Researcher: The target is a lipocalin-like domain-containing protein from Cyclobacteriaceae: MKRLSLFILLLGLYSCELDGNSSSSTSDIGAEQLRNDLNITSGLRIVQYIDDGEDETDDFDDFLFRFSTDGTVTATRGNEVVEGSYRVFRDDGQTELELDFPPTSILDDLDDDWYFRGKANNRLTFEDDDDDNDFERLVFEF

The starting binder is a nanobody, numbered sequentially along its chain: DVQLVESGGGLVQPGGSLRLSCAASESITSKDRMAWYRQGPGEQRELVAVIAKKDRIGYADSVKGRFTISRDNAKNMVYLLMSNLRPEDTAVYYCNRGIRGPWGQGTQVTVSS

Modelled complex:
């Protein structure tokens, strides 16, 4: 359960009328920067996918994802080519990635609004902000 | 292991209708991808219809407008309503959960004048 234990952020709040450094409730790496990070010519691969608490990475880790500036994303595995669409936007102070793949493809399992959580070690980390018992995580590596 | 049991196949004239049923041995929810596939004589198994996560529905082009997939999660059932059947719809029809097997025996649909 995600208990809004974000009271810790609220703790930062009490100290931060001062611009508390832990009060990062919004991401200013922003939609534009995330689009740029996704728009890598060499493409991205999934290195972790957790759906409803189950690790399903093995179903997707041999796809190469290429995001284009026109809002398309293409996933390839061998001779298999699947085209979907994506949007990156800000909503309620968070940066989100929306994926939309055809339901006739397994890749529609990735269809969701993904909350961006960070970029580190050539990885972009996303989570679905649902119930704590329905943990969902998507990590691309570039 | 989940078991899926298909039923409702049979012999039908062109233009006719059939309703296939798929009974699951385990609970199915709106988080499960449920699909119907078919395999004709000497052919590879092909996707016919799918209910994906969040109840998104897809159909193969060859059956759009004629087939309807649905599910009843309270009964652990998935259905395929087939209308305006044609001889080329003749196949063994299989229900599937997720992406991978196992596959059941399927149910035969034969469309013949």
């Amino acid at each position: 359960m995600k208990r809004l234990s974000l009271f810790i952020l609220l703790l930062g709040l009490y100290s931060c009328e001062l611009d508390g450094n832990s009060s990062s409730s919004t991401s200013d790496i922003g939609a534009e920067q995330l689009r740029n990070d996704l728009n890598i010519t060499s493409g991205l691969r999934i290195v972790q996918y957790i759906d409803d608490g189950e690790d399903e990475t093995d179903d997707f880790d041999d796809f190469l994802f290429r995001f284009s500036t026109d809002g398309t994303v293409t996933a390839t595995r061998g001779n298999e080519v699947v085209e979907g669409s994506y949007r990156v936007f800000r909503d309620d102070g968070q940066t989100e990635l929306e994926l939309d793949f055809p339901p006739t493809s397994i890749l529609d399992d990735l269809d969701d609004d993904w909350y961006f959580r960070g970029k580190a070690n050539n990885r972009l980390t996303f989570e679905d902000d649902d119930d704590d018992n329905d943990f969902e995580r998507l990590v691309f590596e570039f | 292991d989940v078991q899926l049991v298909e039923s409702g196949g049979g012999l039908v004239q062109p233009g006719g209708s059939l309703r296939l049923s798929c009974a699951a041995s385990e609970s199915i929810t709106s988080k499960d991808r449920m699909a119907w596939y078919r395999q004709g004589p000497g052919e590879q198994r092909e996707l016919v219809a799918v209910i994906a996560k969040k109840d998104r529905i897809g159909y193969a082009d060859s059956v759009k407008g004629r087939f309807t997939i649905s599910r009843d999660n309270a009964k652990n059932m998935v259905y395929l309503l087939m209308s305006n059947l044609r001889p080329e719809d003749t196949a063994v029809y299989y229900c599937n959960r997720g992406i991978r097997g196992p596959w059941g025996q399927g149910t035969q649909v034969t469309v013949s004048s």

Modeller: Every structure and outcome here is a computed prediction, and none comes from an experiment.

Researcher: The first variant is K53R+R56Y, in CDR2. The binder's Lys53 pairs with the target's Asp51 and Asp109 and hydrogen-bonds to its Tyr49. Arg56 pairs with the target's Asp100 and Asp111 and contacts its Phe101 backbone and Pro103.

Modeller: It is a far poorer predicted binder, with no reliable placement on the target. Tyrosine cannot replace Arg56's salt bridges, which may be the cause, though the bulkier arginine at 53 could also contribute.

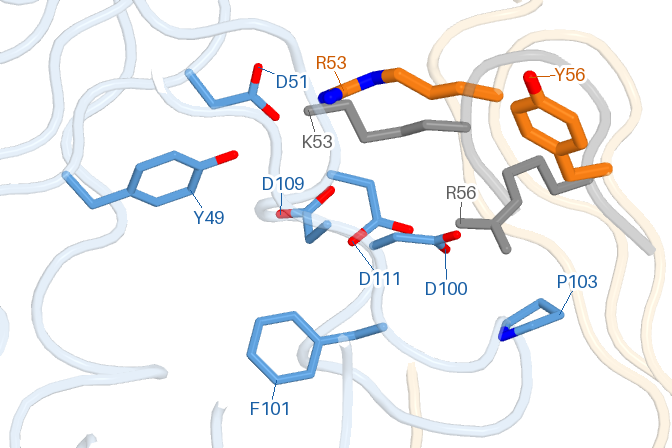
K53R+R56Y overlaid on the earlier pose near target Asp51, Asp100, Asp109 and Asp111, with old side chains gray, new ones orange and target residues blue. Throughout, dashed lines are the polar contacts of just the one model drawn; the text follows the consensus of the predictions, so the two can differ.

Researcher: What about A52R+I57T+I99F? Ala52 and Ile57 in CDR2 graze the target's Pro103, while Ile99 in CDR3 rests against its Asp59 and Ile106.

Modeller: The combination is predicted to be strongly deleterious, and no dependable pose emerges. Arginine and phenylalanine both add bulk, so crowding is plausible.

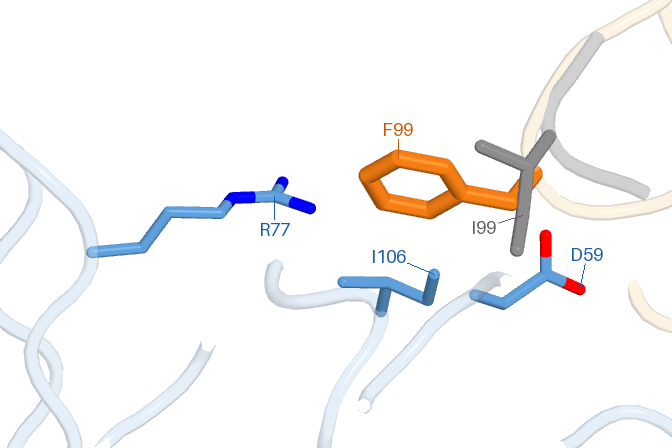
I99F overlaid on the earlier pose, near target Asp59 and Ile106.

Researcher: Next is R33N+G58K. Arg33 in CDR1 skims the target from Pro103 to Ile106, and Gly58 in CDR2 brushes its Pro103 and Thr104.

Modeller: Predicted binding is much poorer, with no settled pose. Such light contacts hardly explain that, although lysine may not fit where glycine sat.

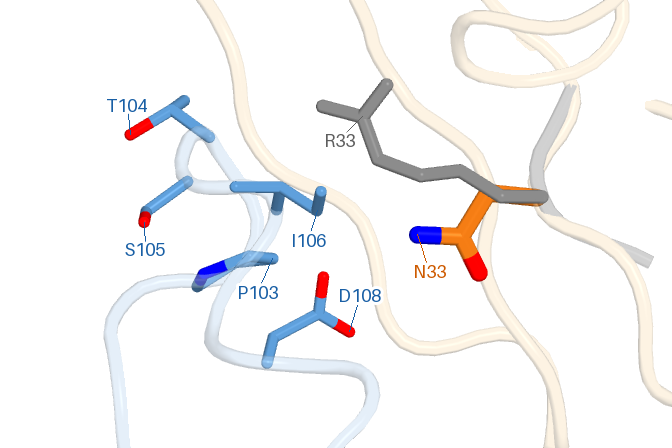
R33N overlaid on the earlier pose, beside target Pro103 to Ile106.

Researcher: And K53H+K54Y+R100N? Besides Lys53's contacts, this involves the salt bridges from Lys54 to the target's Asp112 and from Arg100 to its Asp59.

Modeller: This is a much poorer predicted binder, and its placement is uncertain. Shedding so much positive charge probably suits this acidic surface badly, but no single mutation can be blamed.

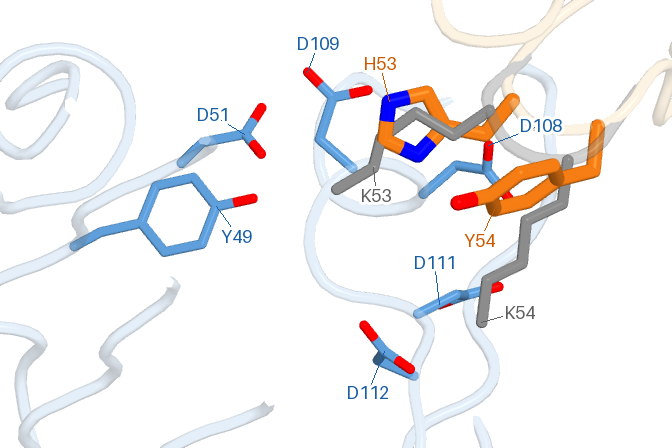
K53H+K54Y near target Asp51, Asp109 and Asp112.

Researcher: In K31N+R56S+G58V, Arg56 and Gly58 change along with CDR1's Lys31, which pairs with the target's Asp134.

Modeller: The predicted effect is severely deleterious, leaving no trustworthy pose. Asparagine and serine are short and neutral, so neither can presumably replace the original salt bridges.

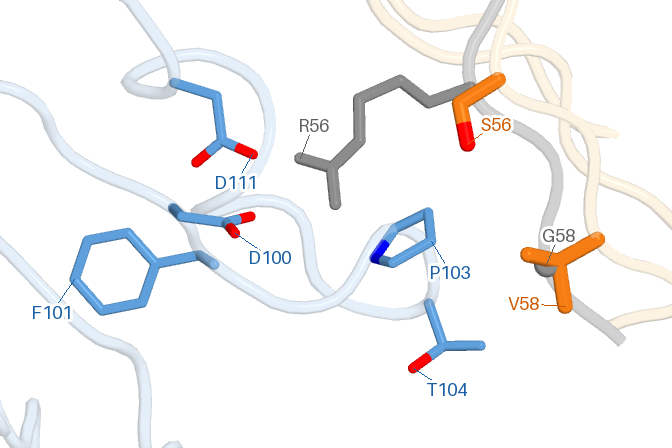
R56S+G58V near target Asp100, Pro103 and Asp111.

Researcher: How does A52R+I57T+G58A fare? All three original residues lie at the edge of the target's Pro103.

Modeller: It is a far poorer predicted binder, without a convincing pose. A52R+I57T has now appeared in two such variants, casting suspicion on that pair, perhaps because arginine lacks room.

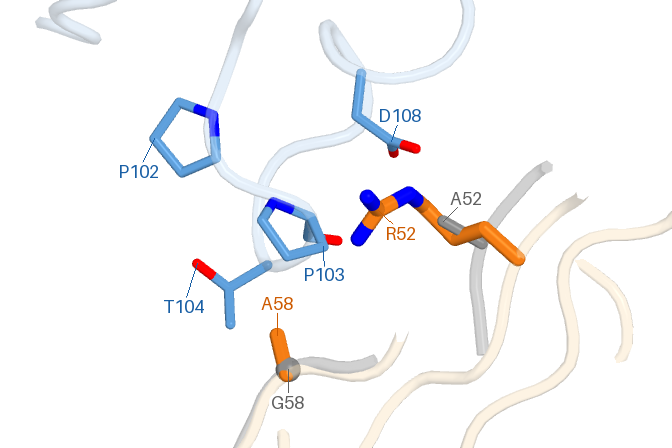
A52R+G58A overlaid on the earlier pose, near target Pro103, Thr104 and Asp108.

Researcher: Then comes V50F+I99Y. Val50 in CDR2 lies against the target's Pro103 and Thr104, and Ile99 against its Asp59 and Ile106.

Modeller: These mutations are predicted to be highly deleterious, and the binder finds no clear position. Aromatic rings may be too large for spots that held aliphatic side chains.

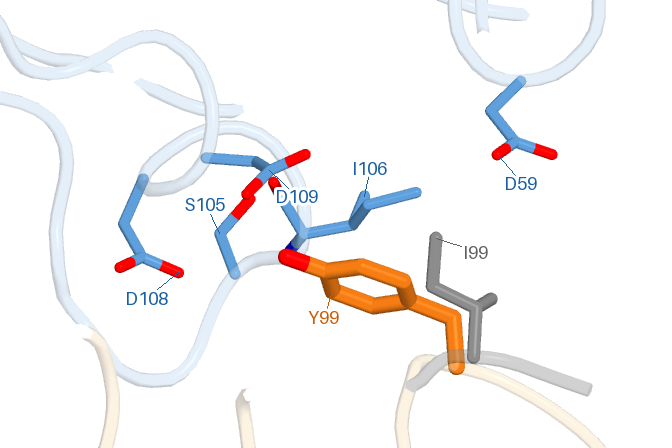
I99Y overlaid on the earlier pose, near target Asp59 and Ile106.

Researcher: What of K53R+K54T+R56M? All three original CDR2 residues form salt bridges with target aspartates.

Modeller: Predicted binding is far poorer, and no pose is credible. Methionine has much of arginine's length but no charge, and threonine is neutral too, so lost charge pairing is a likely cause.

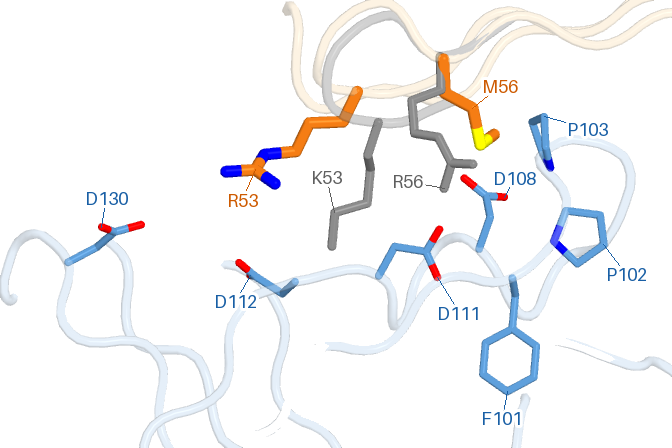
K53R+R56M overlaid on the earlier pose, near target Asp108, Asp111 and Asp112.

Researcher: R56L+I57L changes Arg56, partner of the target's Asp100 and Asp111, and Ile57, which only grazes its Pro103.

Modeller: It too is a much poorer predicted binder with an unresolved pose. The change at 57 is conservative, so I suspect the leucine at 56, which offers carboxylates nothing.

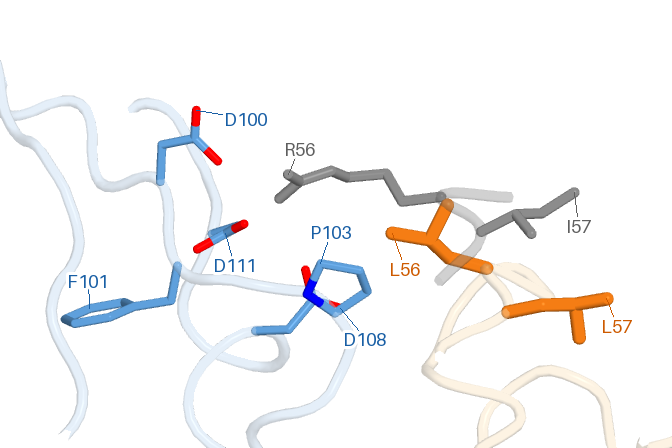
R56L+I57L near target Asp100, Pro103 and Asp111.

Researcher: And R33L+I99L? Both original residues sit by the target's Ile106, Arg33 only loosely.

Modeller: The pair is predicted to be strongly deleterious, with no firm placement. Lost charge at 33 or altered branching at 99 could matter, but the contacts don't settle it.

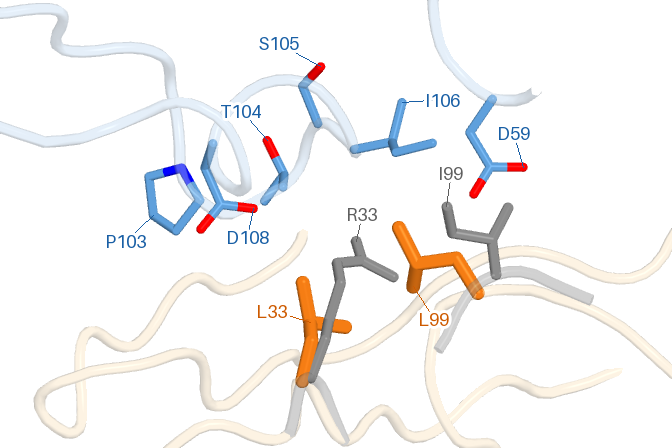
R33L+I99L overlaid on the earlier pose, near target Asp59 and Ile106.

Researcher: G98R+I99P+R100N is all in CDR3. Gly98 has no consistent contact, Ile99 meets the target's Asp59 and Ile106, and Arg100 pairs with its Asp59.

Modeller: This is a better predicted binder and becomes the running best. Arg98 forms salt bridges with the target's Asp58 and Asp59, Pro99 rests on its Ile106, and Asn100 hydrogen-bonds to its Asp58 backbone and Asp59. The charge may be better placed at 98, and proline may stiffen the loop, but the three share the credit.

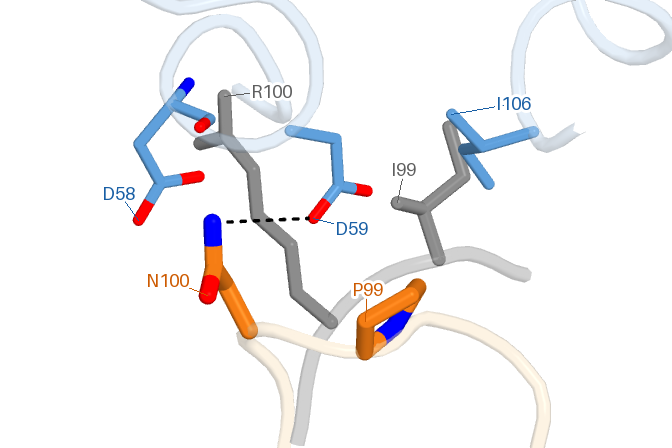
I99P+R100N near target Asp58, Asp59 and Ile106, with the old binder overlaid on the new pose.

Researcher: On that background, what does K31Q+I57E+R98K do? Lys31 now pairs with the target's Asp132, Ile57 skims its Pro103, and Arg98 bridges its Asp58 and Asp59.

Modeller: It is a far poorer predicted binder. Gln31 makes no lasting contact, Glu57 still only skims, and Lys98 keeps just the target's Asp59. Lysine probably spans neighbouring carboxylates less well than arginine, and the binder also becomes less positive.

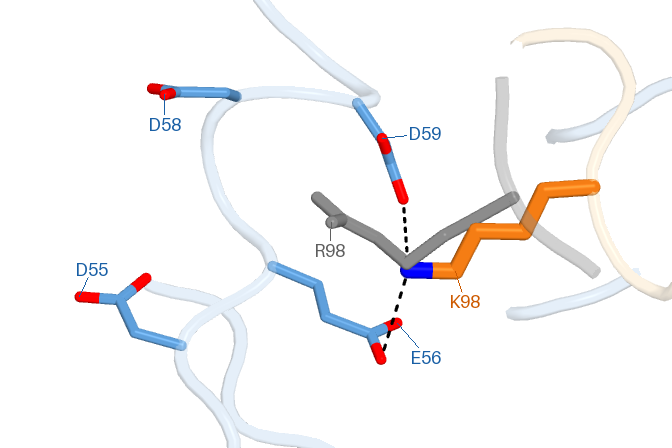
R98K near target Glu56, Asp58 and Asp59.

Researcher: Next is T29S+A52T+N100R. Thr29 in CDR1 has no regular contact, Ala52 lies on the target's Pro103, and Asn100 bonds to its Asp58 and Asp59.

Modeller: The set is predicted to be beneficial, giving a new running best. Thr52 keeps the target's Pro103 and hydrogen-bonds to its Asp108, Arg100 retains the backbone bond to its Asp58, and Ser29 stays clear. Lys53 also gains salt bridges to the target's Asp51, Glu56 and Asp109. A better-seated CDR2 may explain the gain.

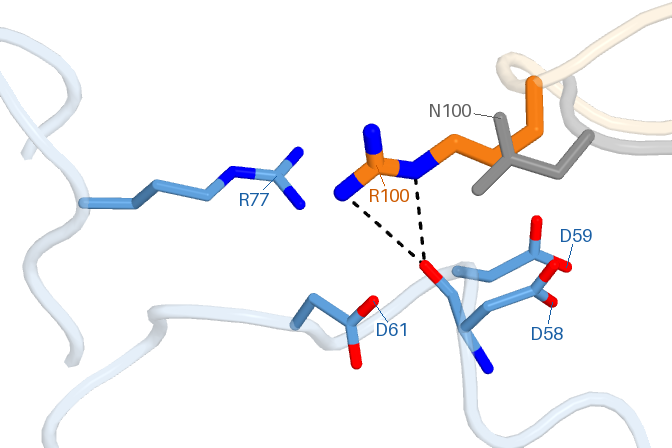
N100R near target Asp58 and Asp59.

Researcher: What about K53N+R56N? Lys53 holds those salt bridges, and Arg56 pairs with the target's Asp100, Asp108 and Asp111.

Modeller: Predicted binding is much poorer. Asn53 keeps only a hydrogen bond to the target's Asp109 backbone, and Asn56 loses steady contact. Polarity apparently cannot replace reach and charge here.

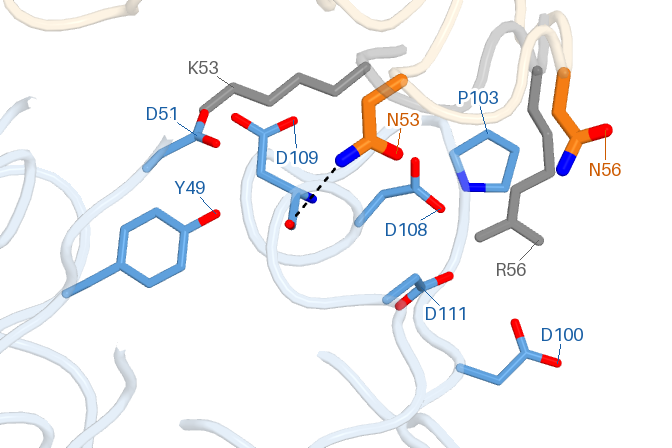
K53N+R56N near target Asp51, Asp100, Asp109 and Asp111.

Researcher: T52P+K53R+R56I changes the same two residues plus Thr52, which contacts the target's Pro103 and Asp108.

Modeller: That is predicted to be severely deleterious, with no reliable pose. Position 56 again loses its charge, and proline lacks threonine's hydroxyl and may distort CDR2.

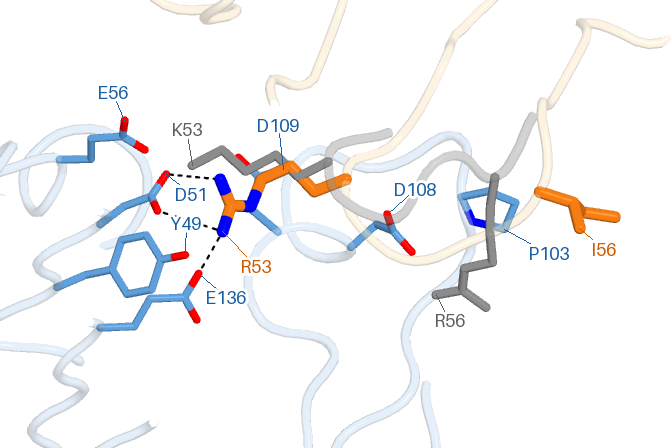
K53R+R56I near target Asp51, Pro103 and Asp109.

Researcher: And G58A+R100N? Gly58 brushes the target's Pro103 and Thr104, while Arg100 lies against its Asp58 and Asp59.

Modeller: It is a better predicted binder, and both mutations enter the running best. Ala58 settles against the target's Pro103, and Asn100 regains its backbone hydrogen bond to the target's Asp59. These may outweigh Thr52's lost hydrogen bond and Arg56's lost links to the target's Asp100 and Phe101. Both mutations appeared earlier in poorer variants, so context evidently matters.

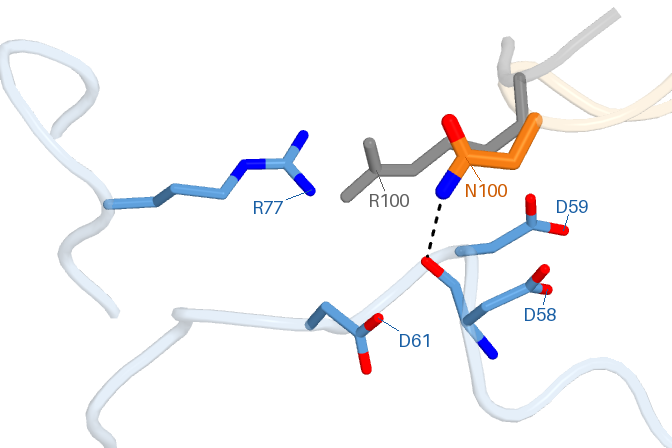
R100N near target Asp58 and Asp59.

Researcher: How about R33H+K53N? Arg33 now rests on the target's Ile106, and Lys53 engages its Tyr49, Asp51, Glu56 and Asp109.

Modeller: This is a far poorer predicted binder, lacking a dependable pose. Losing Lys53's salt bridges is a plausible cause, though histidine may contribute.

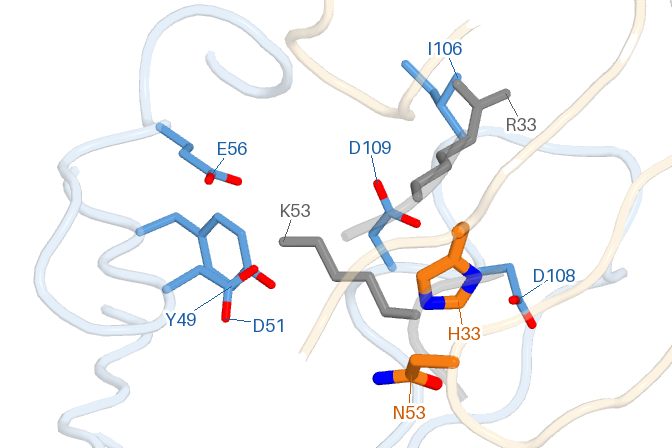
R33H+K53N near target Asp51, Glu56, Ile106 and Asp109.

Researcher: And R33H+P99M+N100R? Arg33 and Pro99 both touch the target's Ile106, and Asn100 bonds to its Asp58 and Asp59.

Modeller: The combination is predicted to be strongly deleterious. His33 adds hydrogen bonds to the target's Pro103 backbone and Asp109, Met99 meets its Ser105 and Ile106, and Arg100 pairs with its Asp59. However, position 100's backbone-mediated bonds disappear, as do salt bridges from Lys53 to the target's Asp109 and from Arg97 and Arg98 to its Glu54. Removing proline may let CDR3 shift.

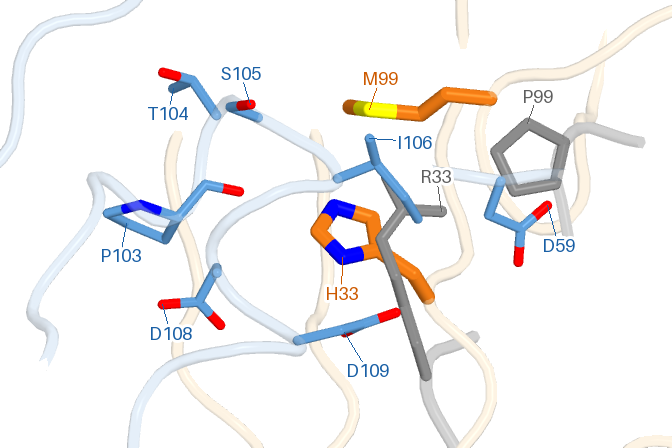
R33H+P99M near target Pro103, Ser105, Ile106 and Asp109.

Researcher: Which design is best overall?

Modeller: The one carrying T29S+A52T+G58A+G98R+I99P+R100N is a far better predicted binder than the start, with a confidently modelled interface: DVQLVESGGGLVQPGGSLRLSCAASESISSKDRMAWYRQGPGEQRELVAVITKKDRIAYADSVKGRFTISRDNAKNMVYLLMSNLRPEDTAVYYCNRRPNGPWGQGTQVTVSS

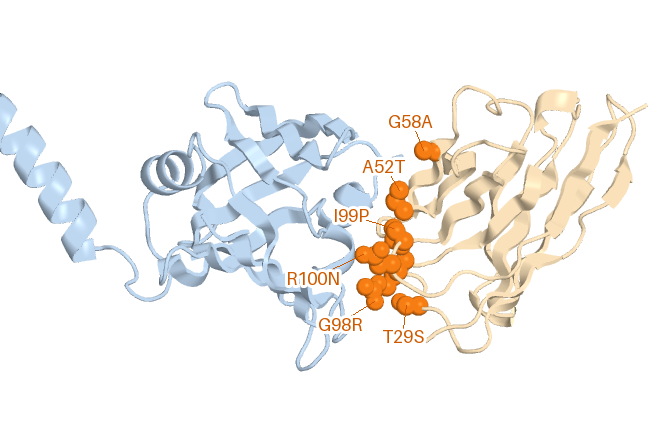
The final complex, with the target pale blue, the binder pale orange and side chains that differ from the start as orange spheres.

Researcher: What does this target want from a binder?

Modeller: The predictions favor long, positive side chains facing its acidic patches. In CDR2, Lys53 serves the target's Asp51, Glu56 and Asp109, Lys54 its Asp112, and Arg56 its Asp108 and Asp111. In CDR3, Arg97 and Arg98 share the target's Glu54, and Arg98 also reaches its Asp58 and Asp59.

Between those patches, they favor compact residues: Thr52 and Ala58 on the target's Pro103, and Pro99 on its Ile106, which Arg33 also covers. Framework Leu47 rests on the target's Thr104. Position 100 accommodates asparagine or arginine, with asparagine's hydrogen bonds featuring in the best design.

They disfavor replacing Arg33, Lys53 or Arg56, and adding bulk at 50, 52, 58 or 99 beyond the residues kept. No mutation appears alone, so these preferences are inferred from combinations.